# Fitting a minibinder to a response regulator

The surface this minibinder covers is built around one helix of its target, a response regulator from Methylobacteriaceae. That helix offers a small nonpolar patch, bordered by acidic side chains and by residues from nearby loops and a second helix.

Target sequence: MSYRPPLPKGTIGVLVVEDETLLLMETADAFAAAGTAVFEARHADEAMIILAGRDDISVVVTDLDMPAGQVSGRQLVDTILARWPEIGVVISSGAPTGQGGLLSERIRFVHKPCRPDDLVNAAFAIVSHLTGSF

Starting binder, 73 residues: SIEYYARRFFETLAELKRNGYENARPYIQRMTAAYHELEREGADPELLRELRAILAQLLLDYFDREAARRAAQ

Predicted complex (target, then binder):
Amino acid sequence: MSYRPPLPKGTIGVLVVEDETLLLMETADAFAAAGTAVFEARHADEAMIILAGRDDISVVVTDLDMPAGQVSGRQLVDTILARWPEIGVVISSGAPTGQGGLLSERIRFVHKPCRPDDLVNAAFAIVSHLTGSF
Amino acid sequence: SIEYYARRFFETLAELKRNGYENARPYIQRMTAAYHELEREGADPELLRELRAILAQLLLDYFDREAARRAAQ
Repeated sequence: MSYRPPLPKGTIGVLVVEDETLLLMETADAFAAAGTAVFEARHADEAMIILAGRDDISVVVTDLDMPAGQVSGRQLVDTILARWPEIGVVISSGAPTGQGGLLSERIRFVHKPCRPDDLVNAAFAIVSHLTGSF
Repeated sequence: SIEYYARRFFETLAELKRNGYENARPYIQRMTAAYHELEREGADPELLRELRAILAQLLLDYFDREAARRAAQ
């Protein structure tokens, strides 16, 4: 289900980008249980398409270890930071160089292995900081 | 139908190419709509992958051109 109508006011839109089906489902379920409207993408290419077609996504949760399509996970993150100043990014990474914690007001790394709740907490921390609520 | 939306996607792409990629936003929007209809109708996964790649590159190029335009103003 790729198209959805605009979200109701006050609803936080979260885009979860994860190529591994079970992990995508678990992560999306955790965000839905937390009260967000969840959008799912299995590739950075699909994530780009969703972001370009919507204005109600507040945070993107992405895995940089995804196999690259036309757009890499790194290019996706760079584009978000440059083009959508209101959108926060949570990056999960298994690489030793991507340590957890806040790198900026808009971006957080969460070190793998991590629980879906760790990603939810990181996303809400970014949204709360950027909007002054939550 | 799948054939209808696939034709609309590629016809729109051809129009955009003939236009030298000028004013790309409405073309990309039409192509994206056709892509989502193909997704909804269960089009072949390999076709969907190819269309996603085309759209993602068009969007990346579009955003790069937009940024360059703003920096020049």

All structures and binding effects here are computed predictions, not measurements.

The binder starts out leaning on its third helix. Its L55 and L59 cover the patch formed by target M48, I49 and A52, while its F63 reaches target M48, T79, R83 and W84. Every replacement is in the binder, and each variant is made from, and compared with, the best design so far.

## Helix 3 and the nonpolar patch

Q: Does the variant with H36N, R52Y and L59I hold the target more tightly?

A: Seemingly not; its predicted grip loosens. Binder R52 originally lies against target H43, E46 and I49, binder L59 covers the patch, and binder H36 grazes target I49. The variant has no reliable pose. Losing a positive charge beside a glutamate may hurt, but the three effects cannot be separated.

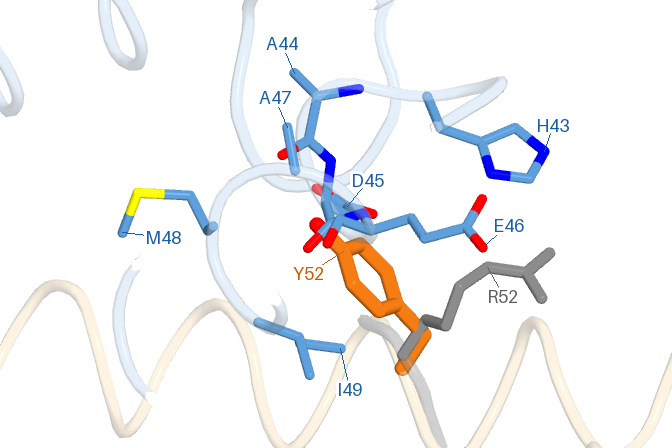
R52Y, overlaid on the earlier pose near target H43, E46 and I49, with the old side chain gray, the new one orange and target residues blue. Dashes in these pictures mark polar contacts in a single prediction; the text counts only contacts that most of the models share.

Q: What do G20N and A53P do to affinity?

A: They lower it, by prediction. Binder G20 sits in a loop without lasting target contact, and binder A53 only brushes target D45 and Q70. With the variant's placement uncertain, these sparse contacts do not explain the drop.

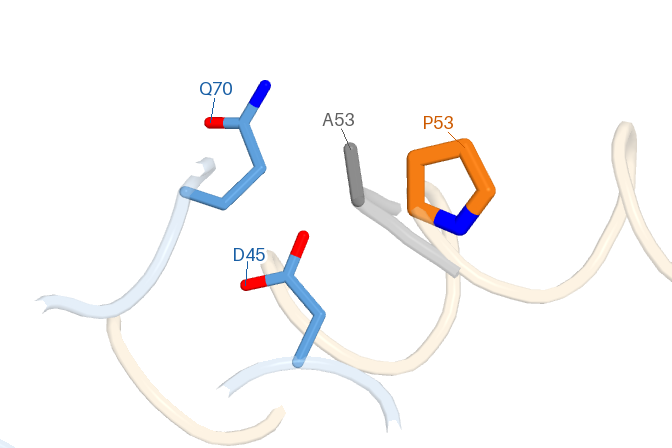
A53P beside target D45 and Q70.

Q: Do A56V and L59I raise binding?

A: They don't; computed binding falls. Binder A56 rests on target D45, roughly a helical turn from binder L59. Both replacements stay nonpolar while changing shape, but no dependable pose shows how they fit.

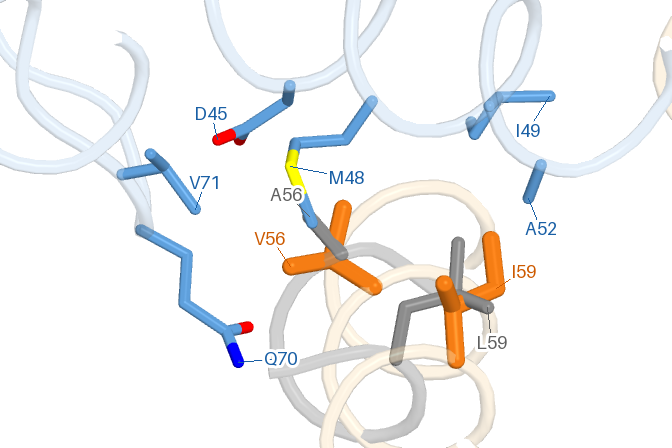
A56V and L59I with target D45, M48, I49, A52 and Q70.

## Helix 2 and the flanks of the patch

Q: Is the variant with T32L and R70Y predicted to be the better binder?

A: No, it is predicted to be worse. Binder T32, on helix 2, skims target I49, while binder R70, near the end of helix 3, has no regular partner. Leucine might seem a natural neighbor for isoleucine, but the variant cannot be placed with confidence and the cause stays open.

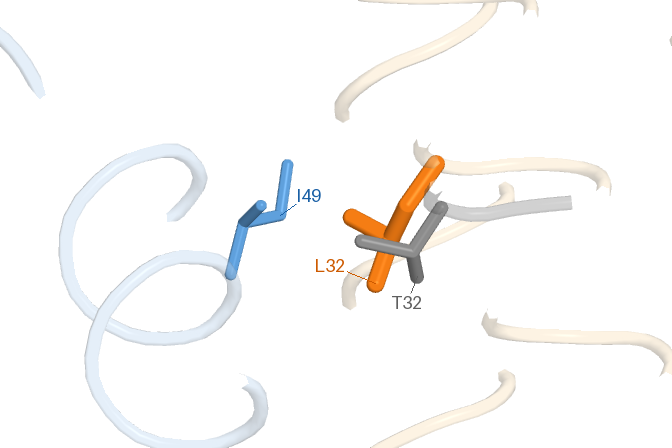
T32L next to target I49.

Q: Do H36S and Q57E improve on the best design so far?

A: No, they are a step backward in modelled binding. Binder H36 has only a light contact, but binder Q57 hydrogen-bonds to target Q70. The new contacts are unresolved, though glutamate cannot donate a hydrogen bond as glutamine can, and its charge may suit this acidic neighborhood poorly.

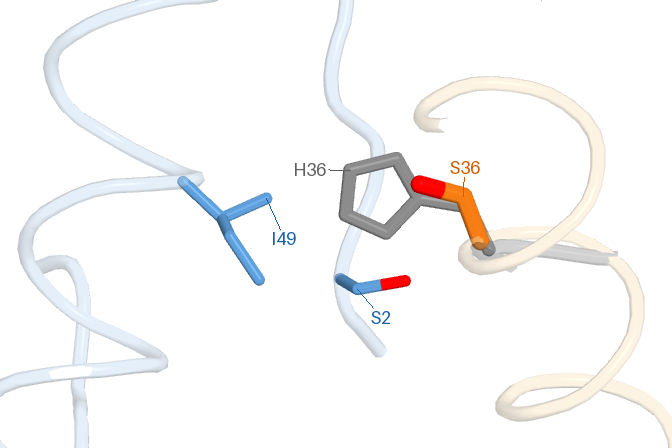
H36S overlaid on the earlier pose, with target S2 and I49.

Q: Does the variant with H36A and L59I grip more firmly?

A: Apparently not; the computed hold weakens. Alanine removes the ring that grazes target I49, and isoleucine moves a branch in the side chain covering the patch. No trustworthy pose emerges to show which matters.

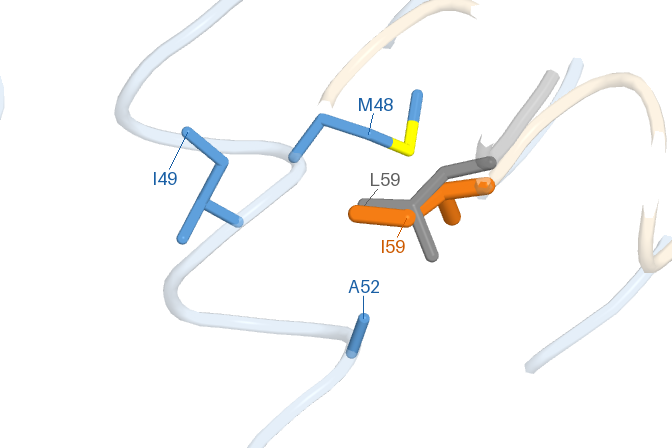
L59I with target M48, I49 and A52.

Q: How do R52H and L59K affect affinity?

A: Predicted affinity drops. Histidine shortens the binder's reach toward target E46, and lysine puts a charge where leucine meets target M48, I49 and A52. Burying that charge is a plausible cost, although the new arrangement is uncertain.

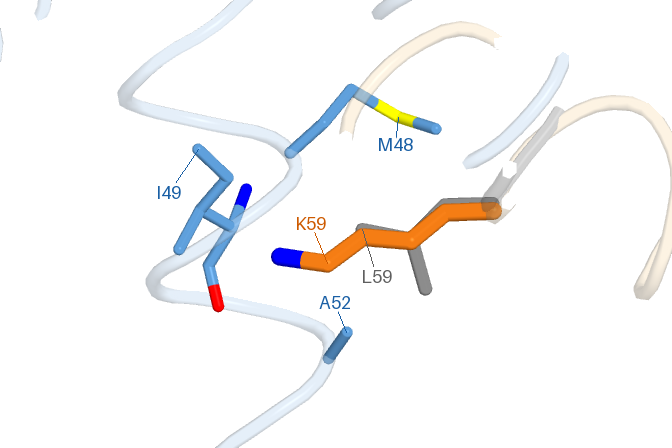
L59K overlaid on the earlier pose, with target M48, I49 and A52.

Q: Do E39Q, E66I and R70Q strengthen binding?

A: They don't; they are expected to weaken it. E39Q removes a negative charge near target E46, which ought to ease repulsion, but E66I gives up a salt bridge to target R83. Binder R70 has no stable contact to lose. Without a clear pose, the balance is unknown.

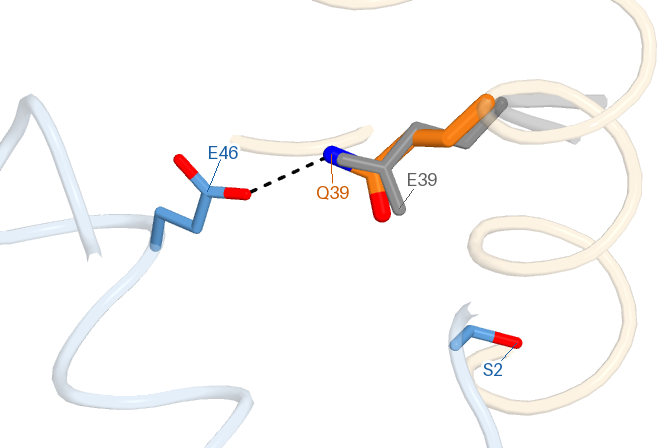
E39Q near target S2 and E46.

Q: Is the variant with T32I and I54R predicted to bind better?

A: Yes, it is predicted better, and both replacements carry forward. Binder I32 settles against target I49, which threonine only skims, and binder Y35 now joins it. Binder position 54 makes no lasting contact before or after. Fuller nonpolar cover of target I49 is the likely benefit, though neither replacement is tested alone.

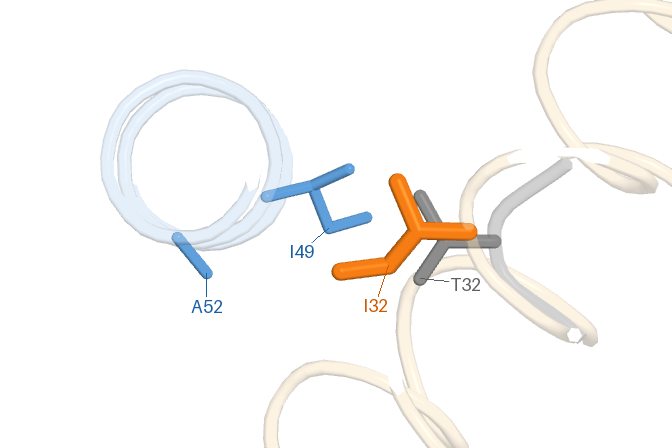
T32I with target I49 and A52.

## The rim, the core and the tail of helix 3

Q: Are H36D and E66N an improvement on the best design so far?

A: No, they are a large step backward in predicted binding. In that design, binder H36 brushes target S2 and I49, and binder E66 no longer has a consistent partner. Aspartate may be unwelcome beside the nonpolar patch, but there is no firm pose to confirm it.

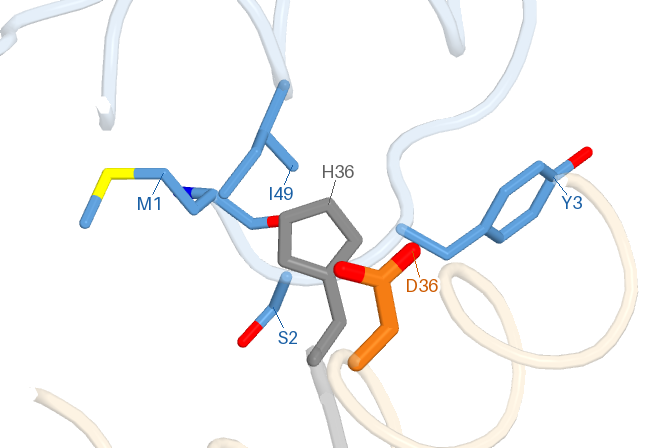
H36D with target M1, S2, Y3 and I49.

Q: Does the variant with R52H and A67Q hold on more tightly?

A: Seemingly not; its modelled grip loosens greatly. Binder R52 lies along target E46 and I49, whereas binder A67 stays out of the interface. The new contacts are unclear, but another setback involving this arginine suggests that its length or charge is useful.

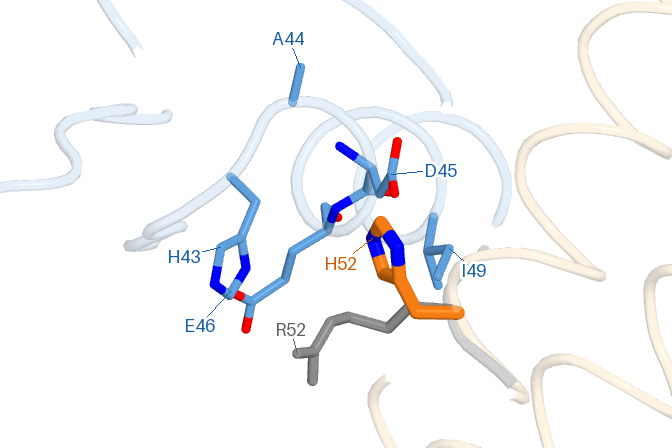
R52H overlaid on the earlier pose, with target H43, D45, E46 and I49.

Q: What do R40P, L59K and A67V do to affinity?

A: They lower it sharply in the prediction. Of the three binder positions, only 59 steadily touches the target, and the variant finds no convincing placement. Lysine again brings charge to the patch, while proline could disturb helix 2.

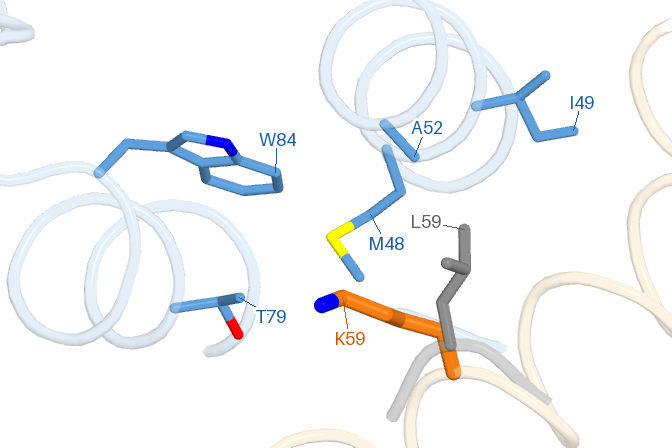
L59K overlaid on the earlier pose, with target M48, I49, A52, T79 and W84.

Q: Do I32T and E66F raise binding?

A: They don't; computed binding falls steeply. I32T removes the isoleucine resting on target I49, while E66F changes a position without a regular partner. The result fits a role for binder I32, but the second replacement and an uncertain pose prevent a clean test.

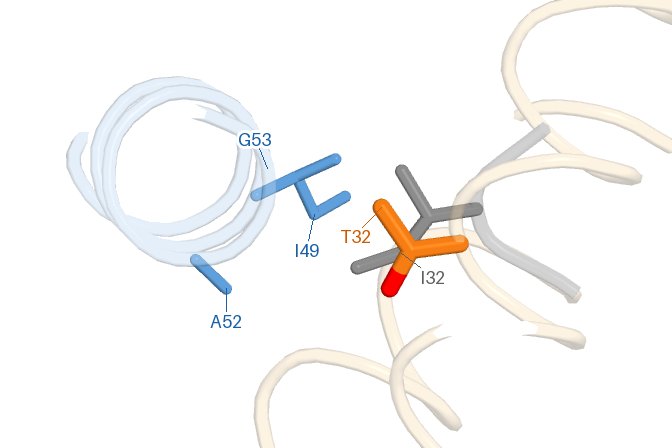
I32T with target I49, A52 and G53.

## Along the target helix to its adjoining loop

Q: Is the variant with Q29R, A53P and L59I predicted to be the better binder?

A: Yes, it is predicted better, and all three are kept. Binder R29 preserves glutamine's hydrogen bond to the backbone of target A52. Binder P53 still brushes target D45 and Q70, and binder I59 covers the same patch as leucine.

Elsewhere, binder I32 gains target G53, while binder L60 loses target M48 and V71, and binder F63 loses target M48. These shifts do not clearly explain the gain. A53P and L59I both appear in earlier setbacks, so their company evidently matters.

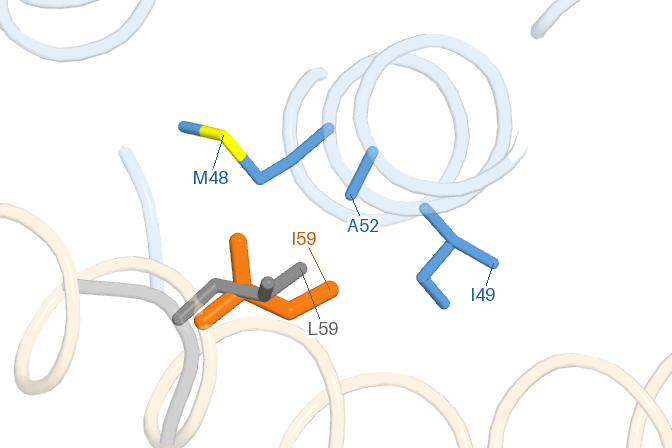
L59I against target M48, I49 and A52.

Q: Do R25K and A56V improve on the best design so far?

A: Yes, they bring a large predicted improvement, and both carry forward. Where alanine meets only target D45, binder V56 also reaches target I49 and Q70. Binder position 25 remains without lasting contact.

Binder R29 gains target G53 and binder L60 regains target M48, while binder R52 and Q57 lose their packing against target E46 and Q70, respectively. Valine plausibly fills spare room, though it is not tested alone, and its earlier pairing with L59I suggests a need for the right surroundings.

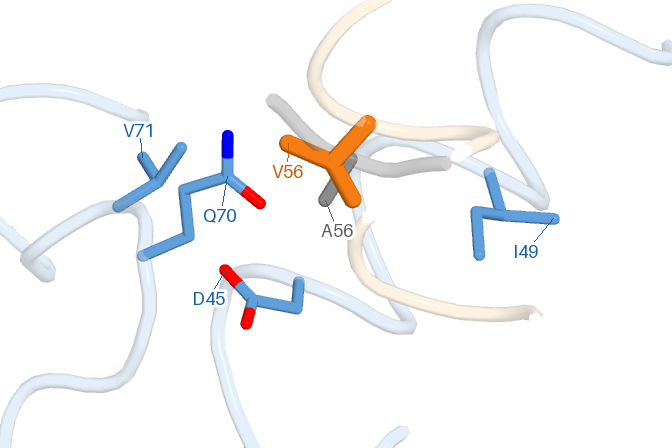
A56V with target D45, I49, Q70 and V71.

Q: Does the variant with R29K and M31L cling more tightly?

A: Seemingly not; its predicted hold slackens. Binder K29 keeps the hydrogen bond to the backbone of target A52, but lacks arginine's contacts with target G53 and R54 and its salt bridge to target D55. Binder position 31 stays out of contact, and binder R52 regains target E46. Arginine's longer reach and broad tip probably offer more than charge alone.

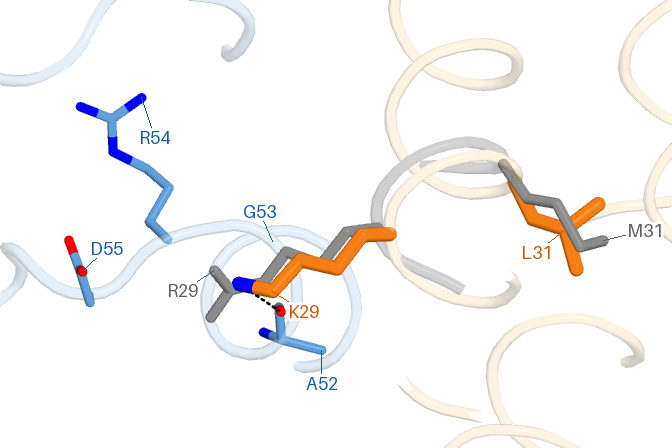
R29K and M31L with target A52, G53, R54 and D55.

Q: What do Y62E and R69K do to affinity?

A: Nothing meaningful; predicted affinity holds steady, and neither is kept. Both sit on binder helix 3 without lasting target contact before or after, which fits the flat result.

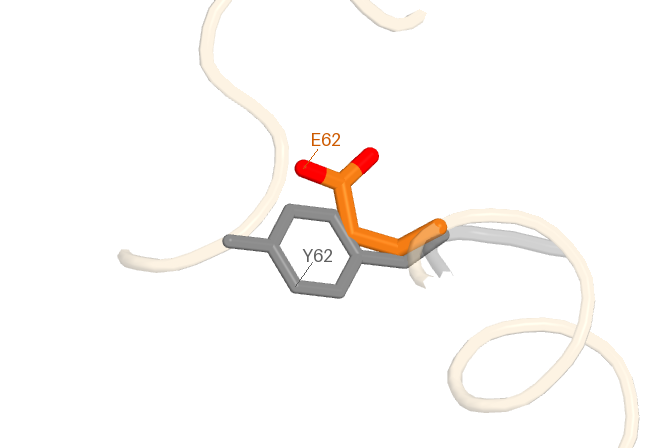
Y62E, with no target residue close enough to draw.

## What this surface wants

The best design overall carries R25K, Q29R, T32I, A53P, I54R, A56V and L59I. It has a confidently modelled interface and is predicted to bind far better than the start.

Final sequence: SIEYYARRFFETLAELKRNGYENAKPYIRRMIAAYHELEREGADPELLRELRPRLVQLILDYFDREAARRAAQ

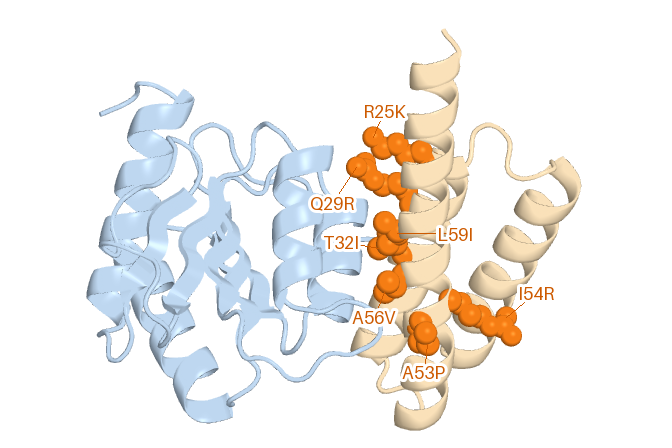
The final complex, with the target pale blue, the binder pale orange and side chains that differ from the start as orange spheres.

The predictions favor surrounding target I49 with hydrophobic side chains from two helices: binder I32, Y35, L55, V56 and I59. Binder L60 extends that cover to target M48, and the binder's aromatic F63 lies against target T79, R83 and W84.

At the edges, they favor long polar side chains. Arginine at binder position 29 links the backbone of target A52 to target D55, arginine at binder position 52 lies along target H43, D45 and I49, and binder Q57 hydrogen-bonds to target Q70.

In the binder, the predictions argue against a charge at position 59, replacing either of those arginines, or assuming that leucine can stand in for isoleucine at 32. Every variant that replaces binder H36 also fares worse, despite its light contact. Because all replacements come in groups, these preferences are inferences that may depend on the surrounding design.